The target is an AraC-type arabinose-binding/dimerisation domain-containing protein, or possibly one domain of it: MDSQIQFVDSHSLEPNPAVTAGRVIVSSQNLPWEGIYLEKGENEGFTPDDVTVTQHYFAVNTGPALEWEWKDGRTFKTHRYATGDIWVNPAGVPFSHRIQGHNQFLLLTLDPQKSSTSCPTNRC

The starting design is a 63-residue minibinder: MTLREAMQLLLDAAEDPGVKIYVDVPEIPPDASLRDIDFVFTLYIKRPGEPVREVRVRLRTNL

Predicted structure:
């Protein structure tokens, strides 16, 4: 099962189906969850370039430590991602990454339109 | 609770399609991918026949 997270090309503003977070082991897609979505999965590399996500995107490394590169301005910077480290892509903000090789993750997205002042009535 | 602990709760909840979850989504700074952040948000977990459980989650990055 492939990831349900869409990456939008920052220039064309169209979804880029060539960019995928990977293969999904667990997904909350068909569950009665509001404003929040969870995937557990794995990938054989992840190299999005100049894309956005529509919801705030948080990734936790659940595999071995790995090297993770991000674009900061015009250059990529390298970070060591230990097991349990968290990555963040804010909704609507362009980003580029490079992860080479097998990687394992938990992904969480939060819908920016579900702010605190609109508390859903069904929580009570 | 930490984000990692909350994600484990969410994985457990995903095994039961009767569980409803909703969230009070925080403001996320647009430069959050470039610097450390540390904030809290609230999950609301509703199991059938039970009152809503509020869980405060601390989201902290380490860049």
């Amino acid at each position: 099962m492939d990831s349900q997270i869409q990456f939008v090309d920052s220039h064309s503003l169209e979804p880029n189906p060539a960019v995928t977070a990977g293969r999904v082991i667990v997904s909350s897609q068909n569950l009665p969850w509001e404003g929040i979505y969870l995937e557990k999965g794995e990938n054989e590399g992840f190299t999005p370039d100049d894309v956005t996500v529509t919801q705030h995107y948080f990734a936790v490394n659940t595999g071995p430590a790995l090297e993770w590169e991000w674009k900061d301005g015009r250059t990529f910077k390298t970070h060591r991602y230990a097991t349990g480290d968290i990555w963040v892509n804010p909704a609507g903000v362009p980003f580029s990454h490079r992860i080479q090789g097998h990687n394992q993750f938990l992904l969480l997205t939060l819908d920016p339109q579900k702010s605190s002042t609109s508390c859903p009535t069904n929580r009570c | 609770m930490t984000l990692r602990e909350a994600m484990q709760l969410l994985l457990d909840a995903a095994e039961d399609p009767g569980v409803k979850i909703y969230v009070d989504v925080p403001e996320i700074p647009p430069d959050a991918s470039l610097r450390d952040i540390d904030f809290v948000f609230t999950l609301y977990i509703k199991r059938p026949g039970e009152p809503v459980r509020e869980v405060r989650v601390r989201l902290r990055t380490n860049l």

The site is a largely hydrophobic face of the target's strands, including I36, L38, F58, V60, I86, L106 and L110, together with W33, W70, W87 and a C-terminal loop. The binder meets it with a helix, three strands and several loops. All structures and outcomes described here are computed, and none comes from an assay.

## Candidate 1: Q8L, I21V, V23P

Here is what Q8L, I21V and V23P do to the starting design: they raise its predicted affinity. On the helix, L8 grazes target L106, where glutamine had no steady partner. In the first strand, V21 keeps target W33 and adds I36, though it gives up a backbone hydrogen bond to P32. P23 retains valine's contacts with target G35, I36 and L110 and adds K114. Improved nonpolar fit may explain the gain, which belongs to the group. All three edits enter the running best.

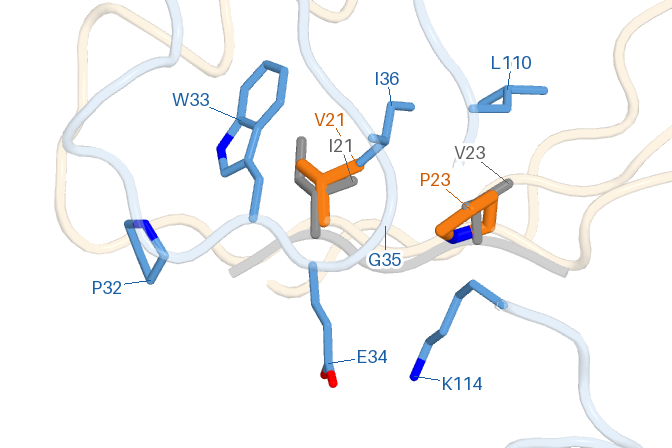
V23P and I21V beside target W33, I36, L110 and K114, with old side chains gray, new ones orange and target residues blue. The close-ups each come from a single predicted structure, whose polar contacts are dashed; the text follows the consensus of the predictions, so the two can differ.

## Candidate 2: L34P

Relative to the running best, L34P is predicted to be detrimental to binding. This loop leucine rests against target D72, whereas proline meets W70. Proline restricts the backbone and may reshape the loop unfavourably, despite contacts gained nearby. Leucine stays.

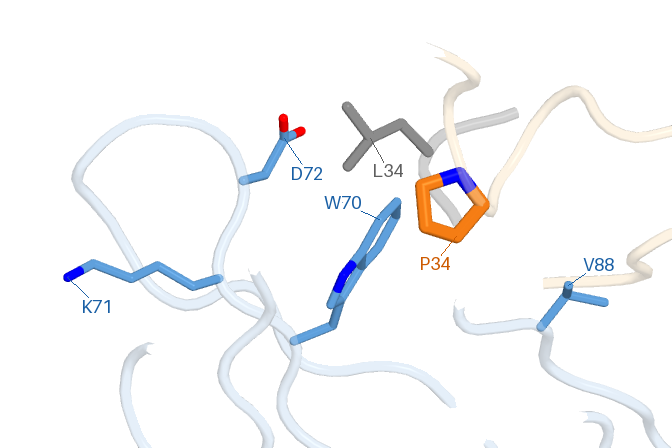
L34P with target W70, K71, D72 and V88.

## Candidate 3: A32I

The A32I substitution reduces modelled affinity and is dropped. The loop alanine lightly brushes target V88 and P90, while isoleucine brushes only P90. Binder L34 also leaves target D72, suggesting that the added bulk disturbs the loop.

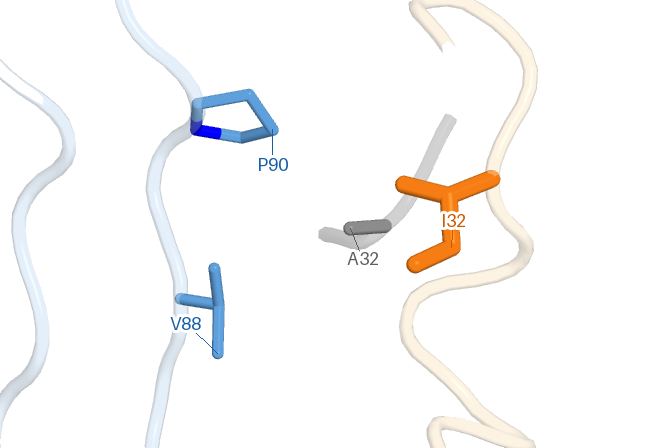
A32I near target V88 and P90.

## Candidate 4: L10Y

Under L10Y, interaction with the target is expected to be disfavoured. Both leucine and tyrosine lie against target W33 from the helix, and the contacts do not explain the decline. A large ring with a polar tip may suit this spot less well than an aliphatic chain. The edit is discarded.

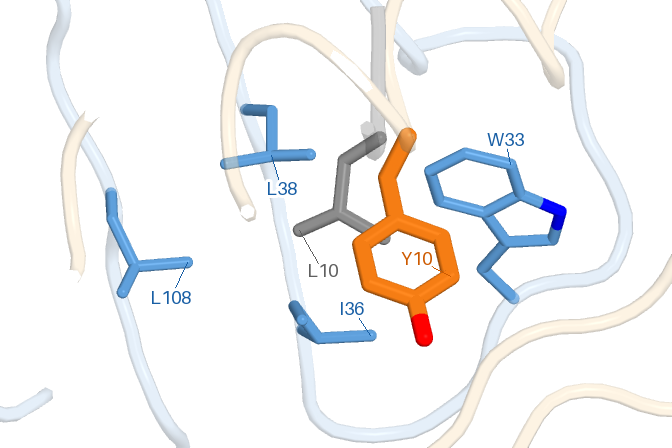
L10Y among target W33, I36, L38 and L108.

## Candidate 5: L3V, V25Q

For L3V with V25Q, the computed binding outlook is negative. Shortening helix residue 3 preserves contact with target I86 but forfeits F58 and V60. In the loop after the first strand, Q25 exchanges target L110, D111 and K114 for S115. Both edits remove hydrophobic contact, so either could be responsible, and neither is kept.

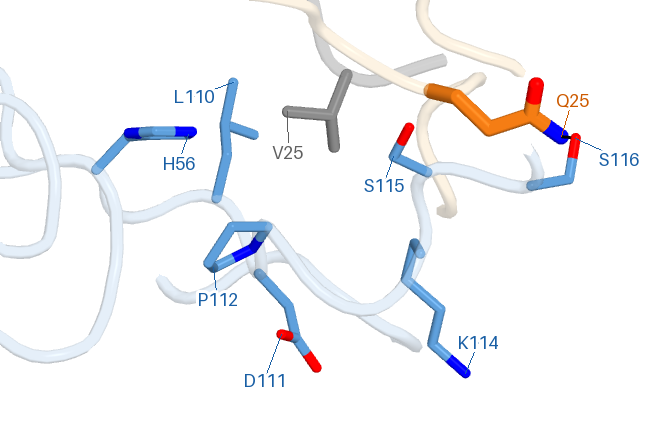
V25Q with target L110, D111, K114 and S115.

## Candidate 6: R4Y

For R4Y, the predicted call is no real difference. The helix arginine contacts target V60, and tyrosine extends this to T62, G84 and L106, while binder P23 loses target K114. A broader footprint brings no clear benefit, and R4 remains.

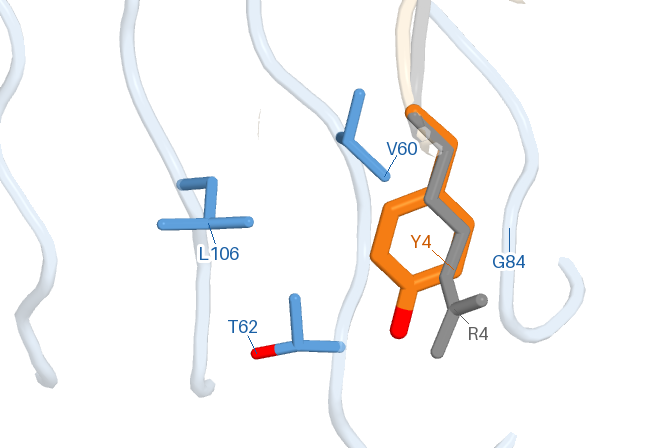
R4Y beside target V60, T62, G84 and L106.

## Candidate 7: L10M, V25R, P30I

Together, L10M, V25R and P30I lower predicted affinity sharply. The binder shifts on the target. M10 keeps target W33 and adds L108, R25 moves from around target L110 to G35 and I36, and loop residue 30 trades faint contact with target P90 and V93 for P112. Binder V19 loses its backbone hydrogen bond to target W33. A long, charged residue may fit poorly in valine's place, but the edits are not separated. All are discarded.

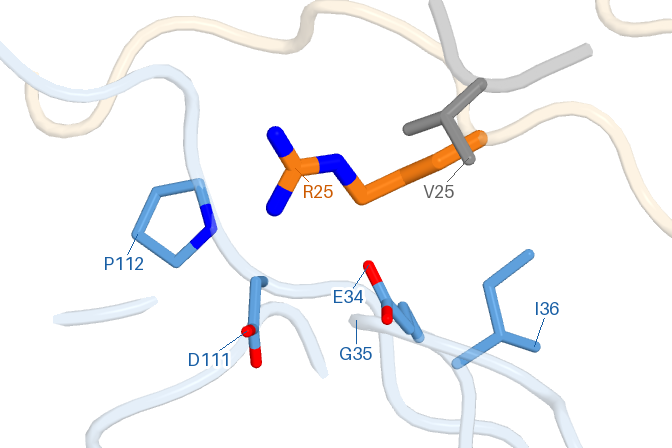
V25R with target G35, I36, D111 and P112, the old binder superimposed on the new pose.

## Candidate 8: V21Q, T61I

V21Q with T61I is predicted to be strongly detrimental to binding. In the running best, V21 lies against target W33 and I36, and T61, in the third strand, against target I86. The candidate cannot be placed reliably on the target, so its contacts are unknown. A polar amide in the nonpolar setting of V21 is one plausible cause. The running best stands.

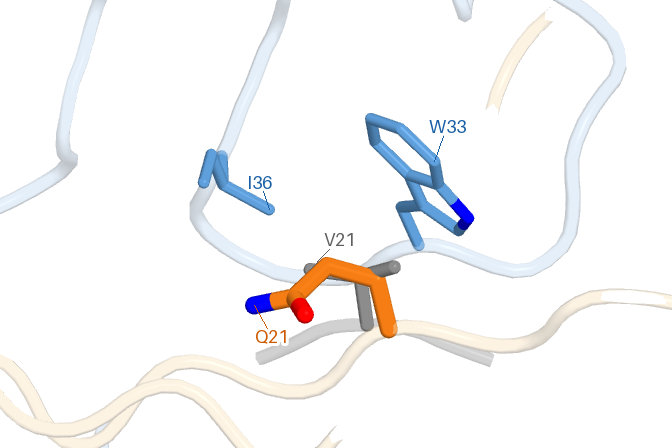
V21Q with target W33 and I36.

## Candidate 9: L10I, A14S

The L10I and A14S substitutions enhance modelled affinity. Both helix positions stay against target W33, and I10 also reaches target L38. Binder L8 settles against target L106 as L11 leaves it, and V21 loses its backbone hydrogen bond to target E34. Isoleucine's branching may seat the helix better, although serine's share is unknown. Both edits are carried forward.

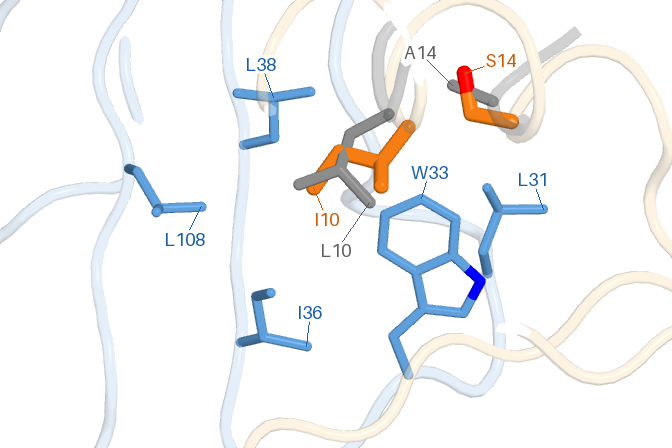
L10I and A14S near target L31, W33, I36, L38 and L108.

## Candidate 10: Y44I, R60L, L63V

With Y44I, R60L and L63V, interaction is expected to be heavily disfavoured. Second-strand Y44 contacts target P120, third-strand R60 skims target I86, and terminal L63 meets target W70 and W87. None of the replacements holds a steady contact. Lost packing against proline and tryptophan rings probably contributes, and the set is rejected.

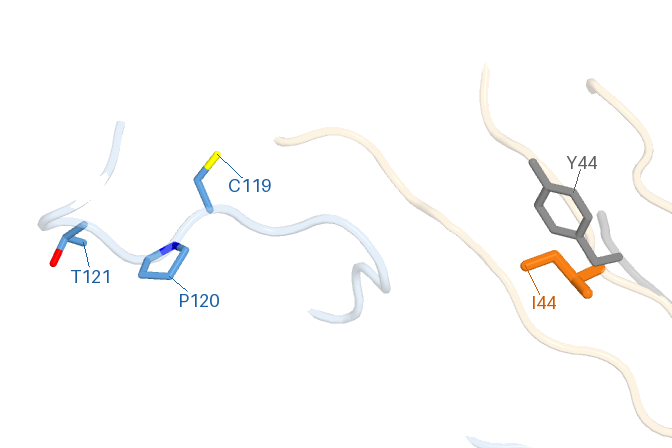
Y44I beside target C119, P120 and T121.

## Candidate 11: R35M

The predicted binding outlook for R35M is negative. Neither side chain at this loop position has a steady target partner, so direct contacts offer no explanation. The effect may be indirect, since binder L63 loses target W70 and V25 trades target S115 for K114. Arginine stays.

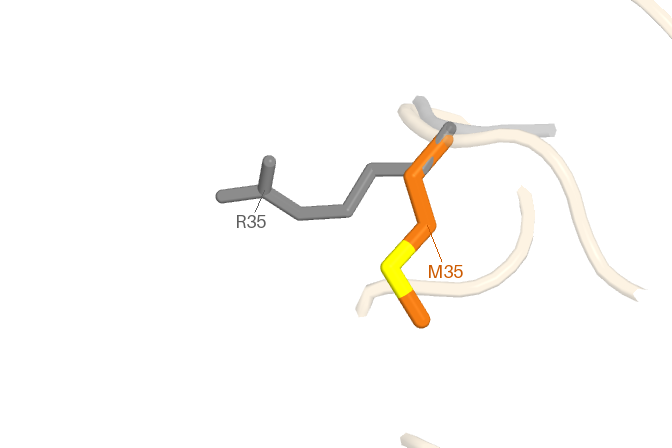
R35M, with no target residue near enough to be drawn.

## Candidate 12: S14R, V25P

For S14R with V25P, the computed call is about even. R14 keeps target W33 and adds V26. P25 retains target D111 and exchanges L110 and S115 for P112 and K114, while binder P26 gains a backbone hydrogen bond to target H56. Compact proline may be an adequate substitute for valine, or the edits may offset each other. Neither is adopted.

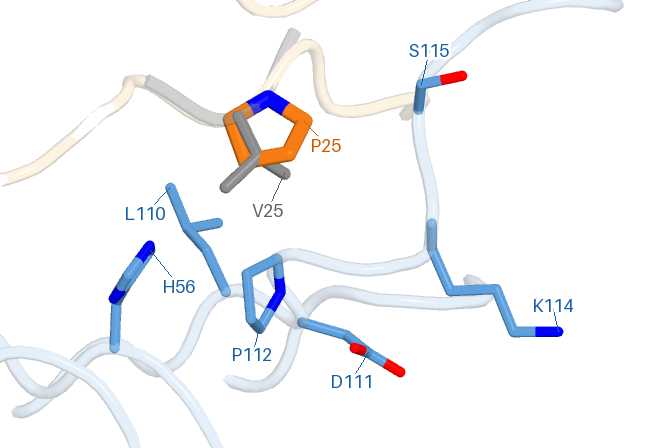
V25P with target H56, L110, D111, P112 and K114.

## Candidate 13: T61G

T61G lowers this binder's predicted affinity. Threonine sits against target I86, which glycine scarcely reaches. Removing the side chain probably costs packing and may also loosen the third strand, since threonine favours strand geometry and glycine is flexible. T61 is retained.

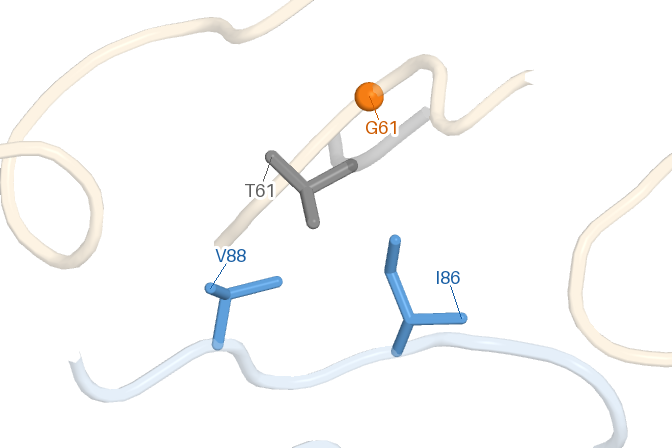
T61G near target I86 and V88.

## Candidate 14: V21L, A32W, L34Y

Against the running best, V21L, A32W and L34Y are predicted to impair binding. L21 has the same target partners as valine, W33 and I36. W32 firms up alanine's light contacts with target V88 and P90, while Y34 leaves target D72 for W87. Binder M7, L8 and L11 each lose a contact, so the added bulk may unsettle the helix. The edits are dropped.

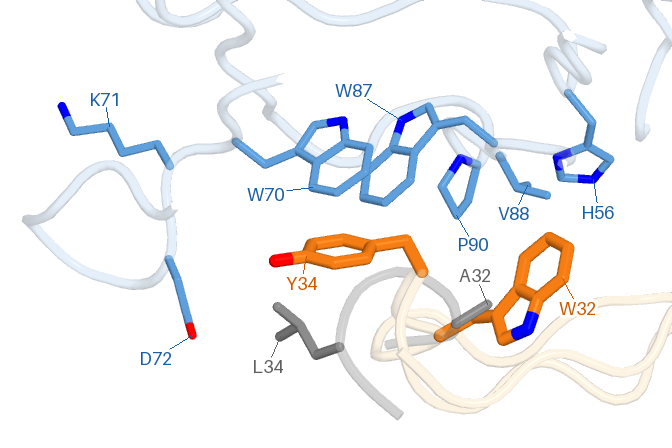
L34Y and A32W with target D72, W87, V88 and P90, the old binder superimposed on the new pose.

## Candidate 15: V25F, S33D, L63N

The V25F, S33D and L63N substitutions greatly reduce modelled affinity. F25 keeps target L110 but turns from D111 and S115 to H56 and F58. Loop residue 33 loses target W87, and residue 63 loses both W70 and W87. Aspartate and asparagine may be too polar for these aromatic surfaces, though phenylalanine could also contribute. None is kept.

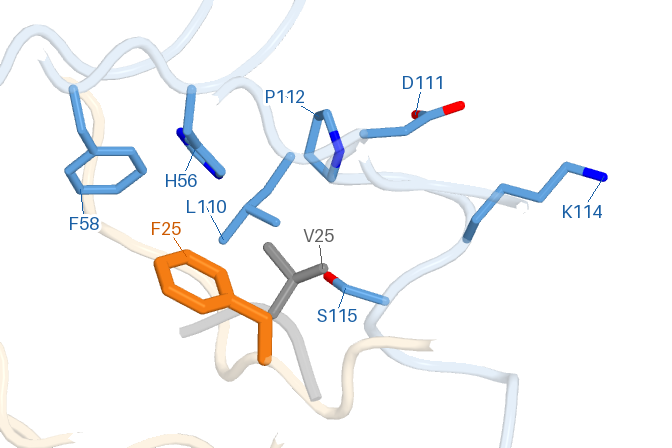
V25F among target H56, F58, L110, D111 and S115.

## Candidate 16: L59V

Under L59V, interaction with the target is expected to be favoured. This third-strand residue contacts target F58 before and after, and the gains appear elsewhere. Binder P23 forms a backbone hydrogen bond with target S116, V25 reaches target P112, and I28 reaches target V88. Valine is smaller and well suited to strands, which may let the binder settle more closely. The edit joins the running best.

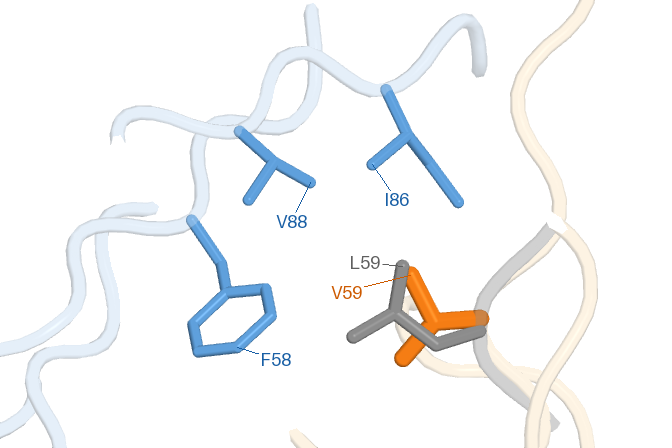
L59V beside target F58, I86 and V88.

## Candidate 17: A13L, Y22E, V25F

For A13L, Y22E and V25F, the computed binding outlook is strongly negative. On the helix, L13 gains only a glancing contact with target W33. In the first strand, E22 loses tyrosine's contact with target P120. F25 gains target H56 but loses D111 and the backbone hydrogen bond to S115, and the bond from binder P23 to target S116 also disappears. A poorer fit to the target's C-terminal loop is a reasonable inference. The set is discarded.

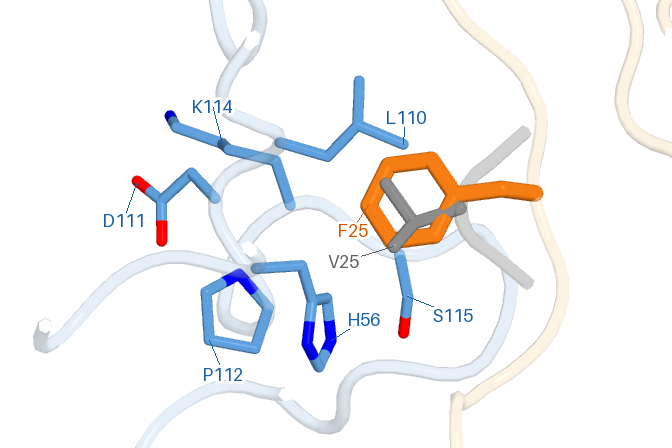
V25F with target H56, L110, P112 and S115.

## Candidate 18: F39W

For F39W, the predicted call is far worse. The second-strand phenylalanine meets target F58, whereas tryptophan lies against V88 and P90. Binder L3 loses target V60, and P23 loses its hydrogen bond to target S116. The larger ring apparently cannot fit the same space, with effects across the interface. F39 stays.

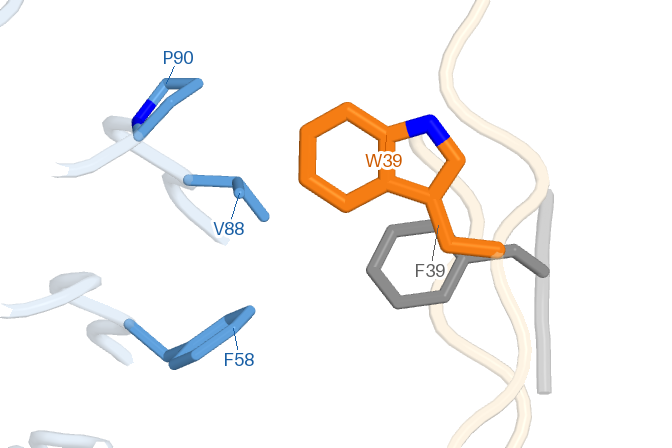
F39W near target F58, V88 and P90.

## Candidate 19: K20Q, L34M

K20Q and L34M together lower predicted affinity. First-strand K20 rests on target P32, while glutamine only brushes P32 and W33. M34 loses leucine's contacts with target W70 and D72, and neighbouring S33 loses target W87. Flexible methionine may anchor the loop less well, although either edit could be responsible. Neither is carried forward.

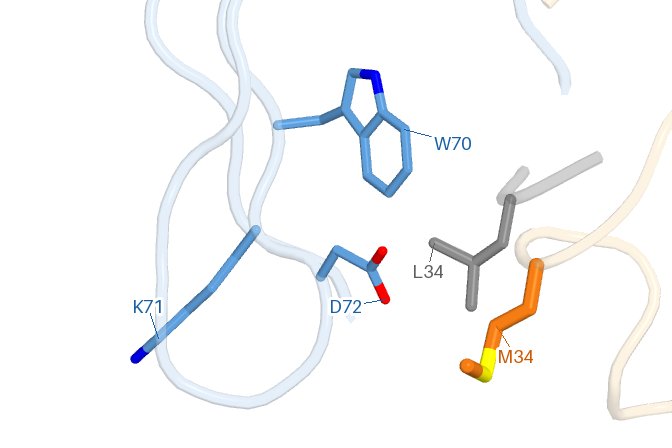
L34M with target W70, K71 and D72.

## The resulting design

The overall best is candidate 16, which carries Q8L, L10I, A14S, I21V, V23P and L59V. Its interface is modelled with confidence, and it is predicted to bind far better than the starting design.

Its sequence is: MTLREAMLLILDASEDPGVKVYPDVPEIPPDASLRDIDFVFTLYIKRPGEPVREVRVRVRTNL

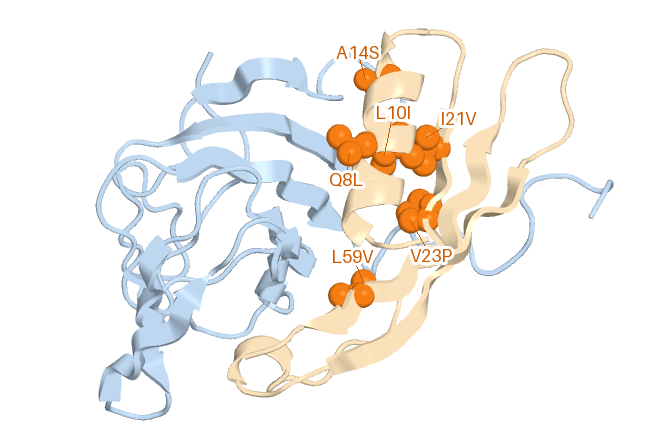
The final complex, with the target pale blue, the binder pale orange and side chains that differ from the start as orange spheres.

## What the target wants

The predictions favour a helix with an aliphatic face. Binder L3, M7, L8, I10 and L11 cover the target's strands around L38, V60 and L106, while I10, S14 and V21 surround target W33. Isoleucine at 10 and valine at 21 belong to improving combinations, whereas tyrosine at 10 is disfavoured on its own.

Around target F58, fit appears to matter more than size. Single edits favour phenylalanine over tryptophan at binder position 39 and valine over leucine at 59. They also favour threonine over glycine at 61, against target I86, and alanine over isoleucine at 32, beside target P90.

Along the target's C-terminal loop, the favoured design makes backbone hydrogen bonds through P23 and V25 and lays Y22 and Y44 against target P120. Binder position 25 seems to suit a compact nonpolar residue. Proline appears in a neutral candidate, and glutamine, arginine and phenylalanine only in poorer ones, always alongside other edits. Near target W70, D72 and W87, the predictions favour keeping the binder's leucines at 34 and 63, along with S33 and R35, although the evidence for 33 and 63 comes from grouped edits.

Overall, the predictions argue against putting polar groups in place of hydrophobic contacts and against adding bulk simply to touch more of the target. They favour modest changes of shape that preserve packing across the whole site.